# Designing a nanobody against a Pseudomonas DUF1652 protein

The nanobody covers a strand, an adjoining loop and a neighbouring helical face of a DUF1652 domain-containing protein from Pseudomonas. This surface mixes hydrophobic and charged side chains.

Target sequence: MFLSALELRNIVESSFLPKRCQCTLSPDLSMTVKVYSDNETDHLDLCVTGIDAHRLNGCREINHLIAELRTDLEHKTHSQLLSPKSKAH

Starting nanobody: DVQLVESGGGLVHPGGSLRLSCAASGRTFSISRMGWFRQAPGKDREFVAAIKLRFGALYYADSVQGRFTISRDNDKNSVYLQMNSLKPEDTAVYYCAAHLNPDANPFLVNADYWGRGTQVTVSS

All structures and binding outcomes here are computed, and none has been measured. Numbering is sequential along each chain, not by an antibody scheme. Mutations are always in the binder, and each design is built on and compared with the incumbent, the best design so far.

## Design 1

Problem: Is p.Asn105Asp predicted to outperform the starting nanobody?

Solution: No, it underperforms. In CDR3, Asn105 packs against target His75 and hydrogen-bonds to target Ser79. Aspartate keeps only the packing, and binder Pro106 loses contact with that histidine. A neutral amide may suit this spot better than a charge.

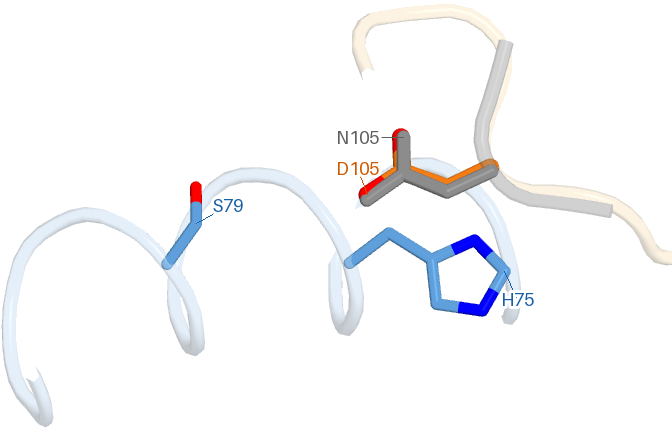
p.Asn105Asp beside target His75 and Ser79, with the old side chain gray, the new orange and the target blue. Only one of the repeated predictions is pictured each time, with dashes for its possible hydrogen bonds; a bond that most other predictions lack is treated as absent in the text.

## Design 2

Problem: Is predicted binding preserved in p.Arg54Gln + p.Ala57Tyr?

Solution: No, it falls sharply, and no reliable complex emerges. In CDR2, Arg54 normally bonds to target Arg55 and His64, while Ala57 grazes target residues 48–51. Tyrosine may be too bulky there, but neither mutation is tested alone.

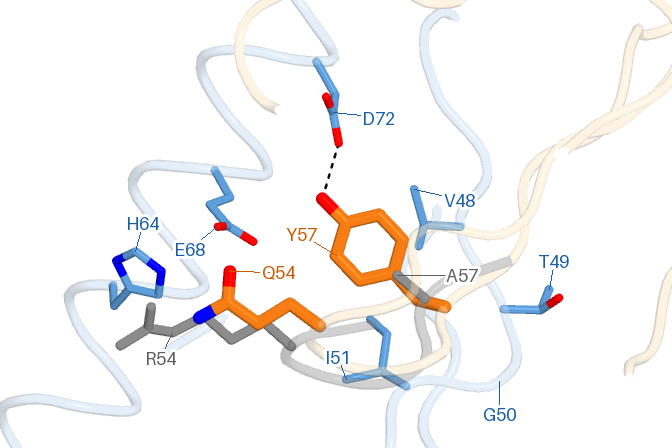
p.Arg54Gln + p.Ala57Tyr with target Val48 to Ile51 and His64.

## Design 3

Problem: Does p.Arg54Phe + p.Leu108Phe raise predicted binding?

Solution: It lowers it. Phe54 keeps the backbone bond to target Arg55 and packs against target His64, but cannot hydrogen-bond through its ring. CDR3's Phe108 gains packing on target Ser79 and Leu82, which apparently does not compensate.

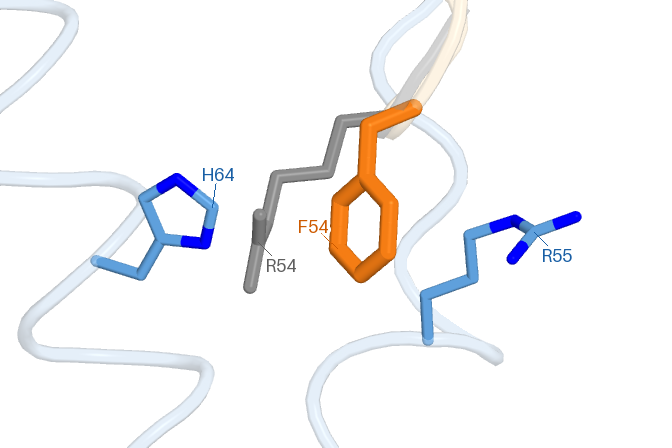
p.Arg54Phe with target Arg55 and His64.

## Design 4

Problem: Should p.Leu58Lys outperform the incumbent?

Solution: No, predicted performance is on par. Both CDR2 residues pair backbone to backbone with target Thr49 and rest against target Thr49 and Gly50. Lysine's long hydrocarbon stem probably stands in for leucine.

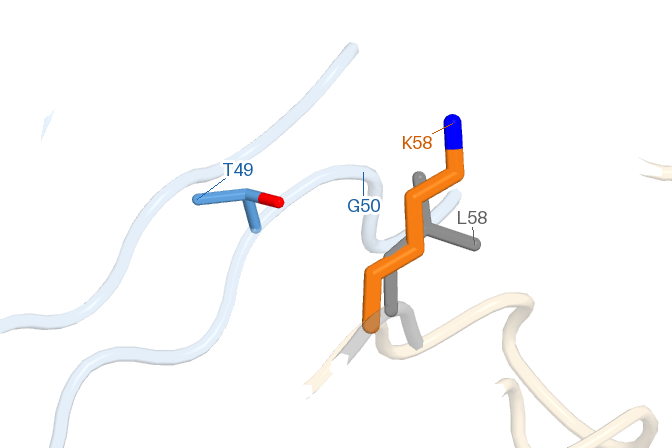
p.Leu58Lys with target Thr49 and Gly50.

## Design 5

Problem: Does predicted binding survive p.Lys52His + p.Phe55Trp + p.Tyr59Asn + p.Pro106Asn?

Solution: It drops steeply, leaving no trustworthy pose. The incumbent's Lys52 and Tyr59 in CDR2 bond to target Asp72, its Phe55 packs against six target residues including Leu56 and Leu65, and its Pro106 meets target His75. With all four replaced, the cause is unclear.

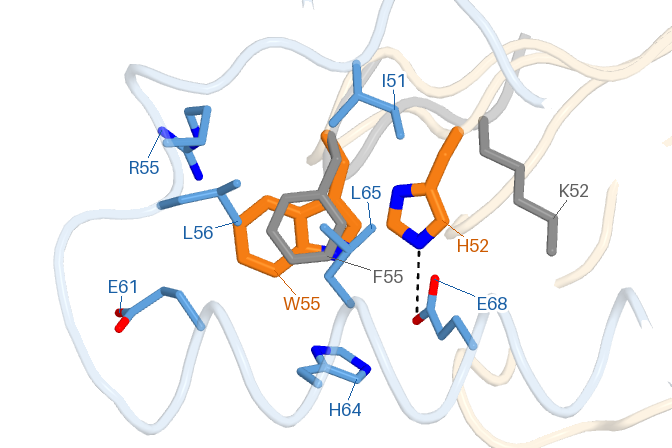
p.Lys52His + p.Phe55Trp with target Leu56, Leu65 and Glu68.

## Design 6

Problem: Is binding expected to rise with p.Phe55Asn + p.Leu58Ala + p.Ala104Gln + p.Phe107Asp?

Solution: No, it falls far, and the pose shifts. Asn55 trades extensive packing for a hydrogen bond to target Glu68, and Ala58 keeps only its backbone pairing. In CDR3, Gln104 finds no stable contact, and position 107 moves from target Lys76 to His75. Lost hydrophobic surface is a plausible cause.

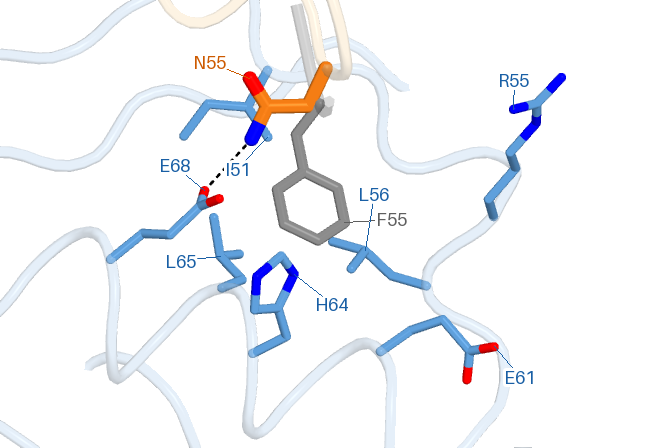
p.Phe55Asn with target Arg55, Leu56, Leu65 and Glu68.

## Design 7

Problem: Is p.Leu53Ile + p.Arg54Lys + p.Leu58Lys + p.Leu108Glu predicted to beat the incumbent?

Solution: Yes, and all four mutations carry forward. Lys54 retains the hydrogen bonds to target Arg55 and His64, and Lys58 still pairs with target Thr49. Ile53 and Glu108, like the leucines they replace, only brush target Arg55 and Ser79 respectively. These contacts do not explain the gain.

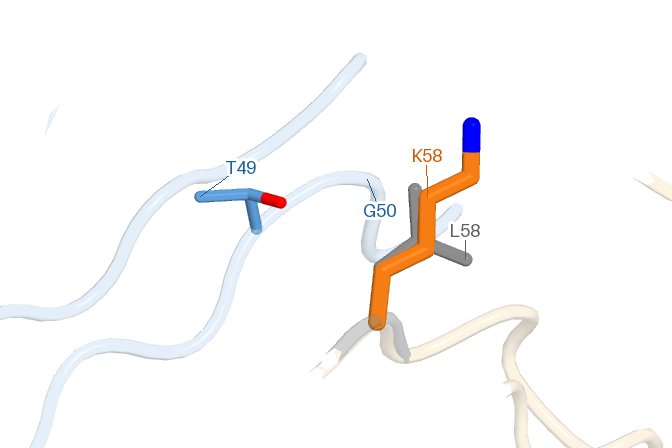
p.Leu58Lys with target Thr49 and Gly50.

## Design 8

Problem: Is modelled binding maintained in p.Lys58Thr + p.Tyr59Val?

Solution: No, it is greatly reduced. Thr58 adds hydrogen bonds to target Thr49. Val59 still touches target Val48, but loses tyrosine's packing and hydrogen bond with target Asp72, which may outweigh those additions.

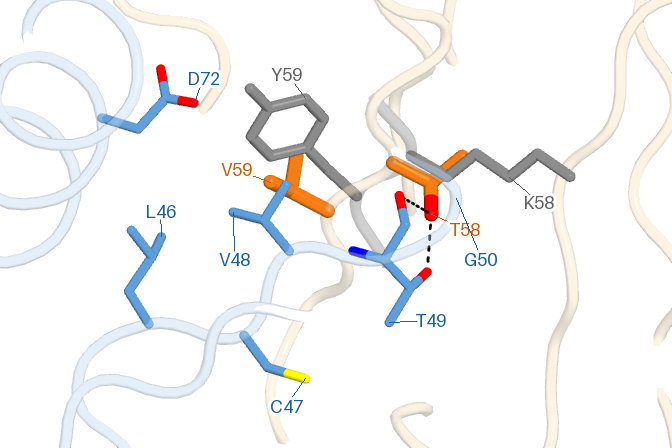
p.Lys58Thr + p.Tyr59Val with target Val48, Thr49 and Asp72.

## Design 9

Problem: Does p.Phe55Tyr + p.Gly56Val + p.Phe107Leu + p.Glu108Met raise predicted binding?

Solution: It lowers it severely, with no dependable pose. CDR2's Gly56 lies by target Gly50, where valine may not fit. However, Phe55's packing and Phe107's contacts with target Leu46 and Lys76 are also at stake.

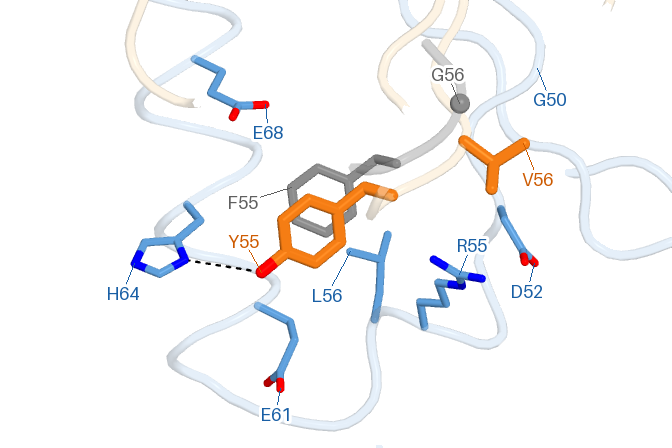
p.Phe55Tyr + p.Gly56Val with target Gly50, Asp52 and Leu56.

## Design 10

Problem: Should p.Asn105Asp outperform the present incumbent?

Solution: No, it is predicted to underperform. Aspartate again keeps the packing on target His75 and loses the bond to target Ser79, repeating the penalty in a second background.

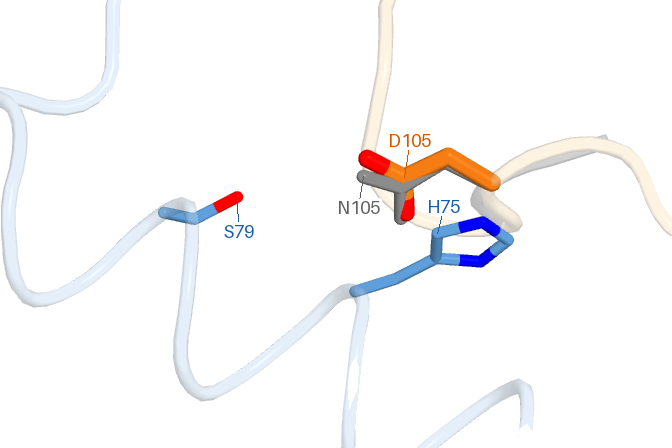
p.Asn105Asp with target His75 and Ser79.

## Design 11

Problem: Is predicted binding preserved in p.Phe55Tyr + p.Gly56Pro + p.Tyr59Phe + p.Asn105Ser?

Solution: No, it falls sharply, and the pose is unresolved. Proline restricts the backbone next to binder residue 55, which normally pairs with target Asp52, and Phe59 lacks the hydroxyl that bonds to target Asp72. Any of the four mutations could contribute.

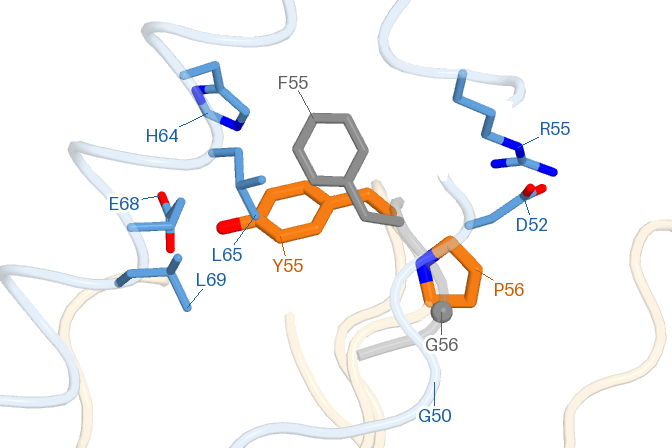
p.Phe55Tyr + p.Gly56Pro with target Gly50, Asp52 and Leu65.

## Design 12

Problem: Does p.Phe55Met + p.Tyr59Asp strengthen modelled binding?

Solution: It weakens it greatly. Met55 keeps target Arg55 and Leu56 but loses Leu65. Asp59 abandons target Val48 and Asp72 for a salt bridge with target Lys76, seemingly a poor exchange for an aromatic ring.

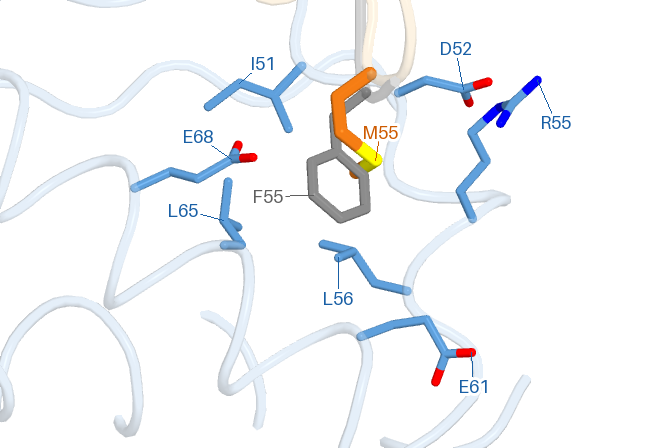
p.Phe55Met with target Arg55, Leu56 and Leu65.

## Design 13

Problem: Is p.Tyr59Trp predicted to outperform the incumbent?

Solution: No, it does far worse and yields no credible pose. Tyrosine spans target Val48 and Asp72, whereas tryptophan is wider and has no hydroxyl. Being aromatic appears insufficient here.

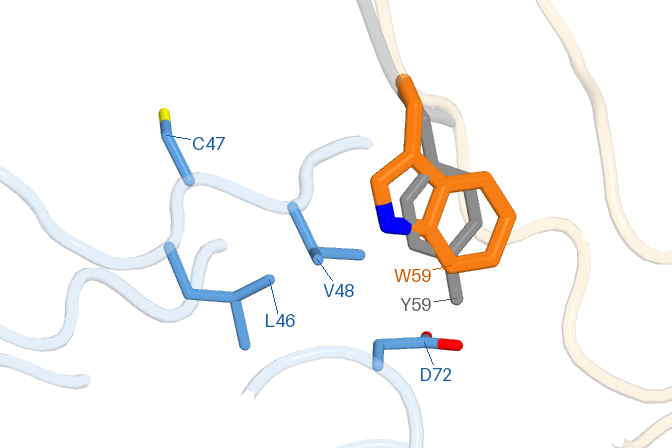
p.Tyr59Trp with target Leu46, Val48 and Asp72.

## Design 14

Problem: Does predicted binding hold up in p.Lys54Asp + p.Asn105Ser?

Solution: No, it is reduced. Asp54 keeps the bonds to target Arg55 and His64 but brings negative charge near target Glu68. Ser105 loses the bond to target Ser79. Either change could be responsible.

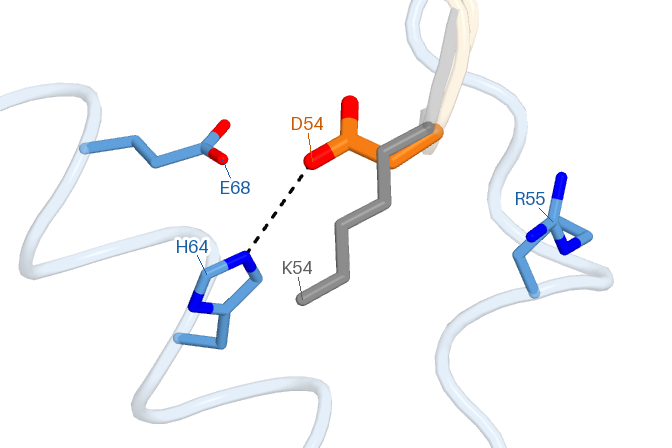
p.Lys54Asp with target Arg55, His64 and Glu68.

## Design 15

Problem: Does p.Pro106Ile raise predicted binding?

Solution: It does, and this design becomes the incumbent. Proline skims target Asp72 and His75, and isoleucine only Asp72, so the contacts offer no explanation. Binder Asn105 even loses its bond to target Ser79, suggesting that this bond is dispensable.

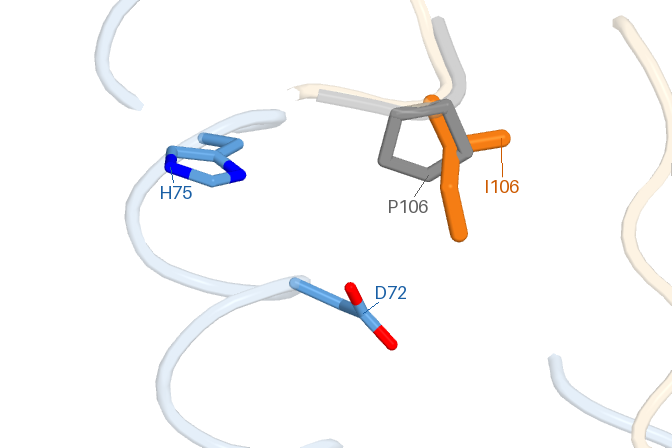
p.Pro106Ile with target Asp72 and His75.

## Design 16

Problem: Should p.Tyr59Arg beat the incumbent?

Solution: No, it is predicted to do much worse. Arginine packs on target Leu46 and Val48 and forms a salt bridge with target Asp72. But binder Lys52 loses a salt bridge to target Glu68, and binder Phe107 leaves target Leu46. Tyrosine's shape seems to matter more than complementary charge.

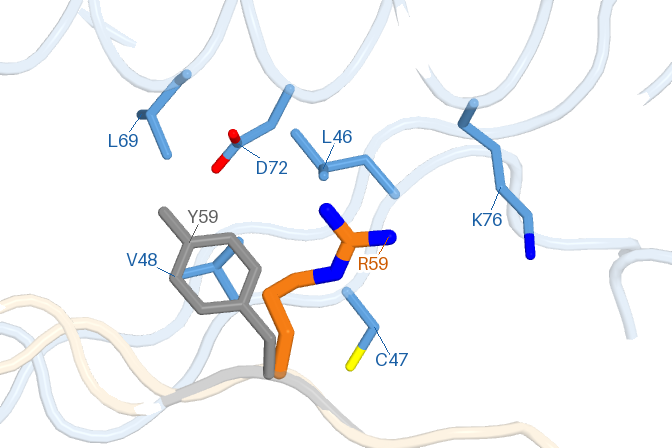
p.Tyr59Arg with target Leu46, Val48 and Asp72.

## Design 17

Problem: Is predicted binding preserved with p.Phe55Met alone?

Solution: Yes, essentially, though the incumbent stays. Methionine keeps the backbone pairing with target Asp52 and packs on target Arg55 and Leu56, while losing Glu61 and Leu65. A flexible hydrophobic chain apparently suffices, which points to Asp59 as the main liability in design 12.

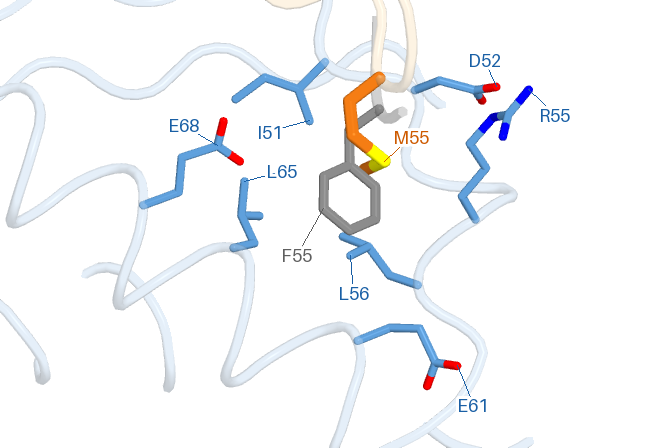
p.Phe55Met with target Asp52, Arg55, Leu56 and Leu65.

## Design 18

Problem: Is binding expected to rise with p.Ala57Phe + p.Lys58Asn + p.Ala104His + p.Asn105Val?

Solution: No, it drops steeply, with no reliable pose. The original CDR2 pair lies along target residues 48–51, and the CDR3 pair by target His75. As in design 2, a ring at binder position 57 may crowd the target strand, although this is never isolated.

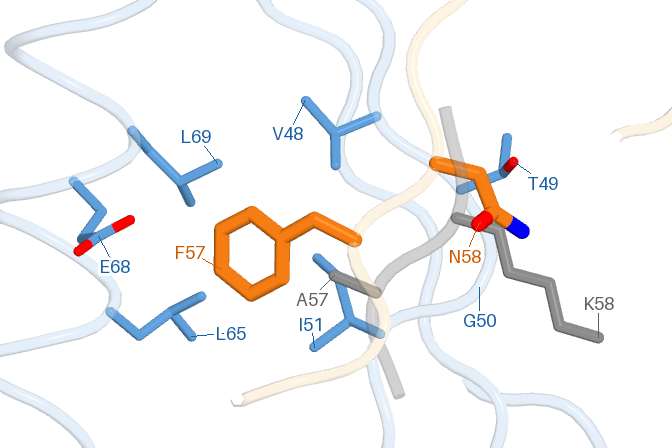
p.Ala57Phe + p.Lys58Asn with target Val48 to Ile51.

## Design 19

Problem: Is p.Lys52Thr + p.Asp103Leu predicted to outperform the incumbent?

Solution: Yes, and both mutations are kept. Thr52 gives up lysine's salt bridges to target Glu68 and Asp72, and the binder's CDR1 Arg33 takes them over. In CDR3, Asp103 only grazes target His75, whereas Leu103 packs on target Glu68 and Thr71. Removing an acid near this acidic patch may help, but the credit cannot be divided.

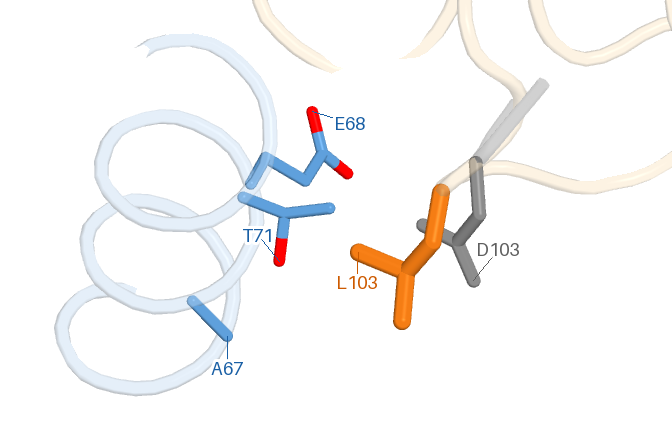
p.Asp103Leu with target Ala67, Glu68 and Thr71.

## What the target wants

Design 19 is the best overall, with a confidently modelled interface and far better predicted binding than the start. It carries p.Lys52Thr + p.Leu53Ile + p.Arg54Lys + p.Leu58Lys + p.Asp103Leu + p.Pro106Ile + p.Leu108Glu.

Final nanobody: DVQLVESGGGLVHPGGSLRLSCAASGRTFSISRMGWFRQAPGKDREFVAAITIKFGAKYYADSVQGRFTISRDNDKNSVYLQMNSLKPEDTAVYYCAAHLNPLANIFEVNADYWGRGTQVTVSS

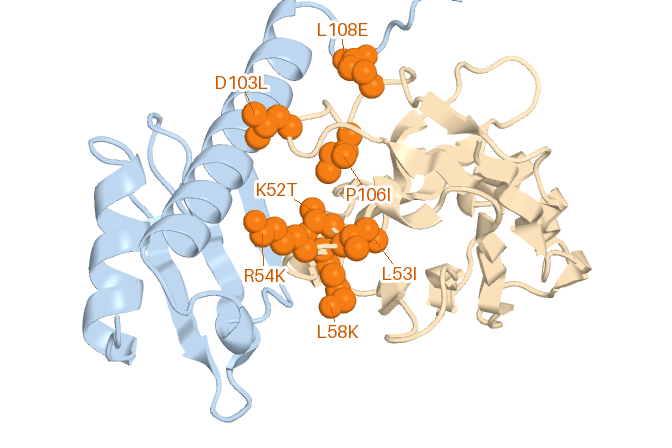
The final complex, with the target pale blue, the binder pale orange and mutated side chains as orange spheres.

In CDR2, the predictions favor tyrosine at 59, spanning target Val48 and Asp72, and hydrophobic phenylalanine or methionine at 55, against target Arg55 and Leu56. Binder residues 55 and 58 also pair with the target backbone, and 58 accepts leucine or lysine. Lysine or arginine suits 54, beside target His64.

The favored designs meet target Glu68 and Asp72 with positive charge, finally from Arg33. In CDR3 they favor isoleucine at 106 and neutral Asn105 by target His75, with Leu103 and Phe107 packing along the target helix.

The predictions argue against replacing Tyr59, even for a new salt bridge, and against aspartate at 105. Less certainly, since these changes come only in combinations, they disfavor an acid at 54 and anything bulkier at Gly56 or Ala57.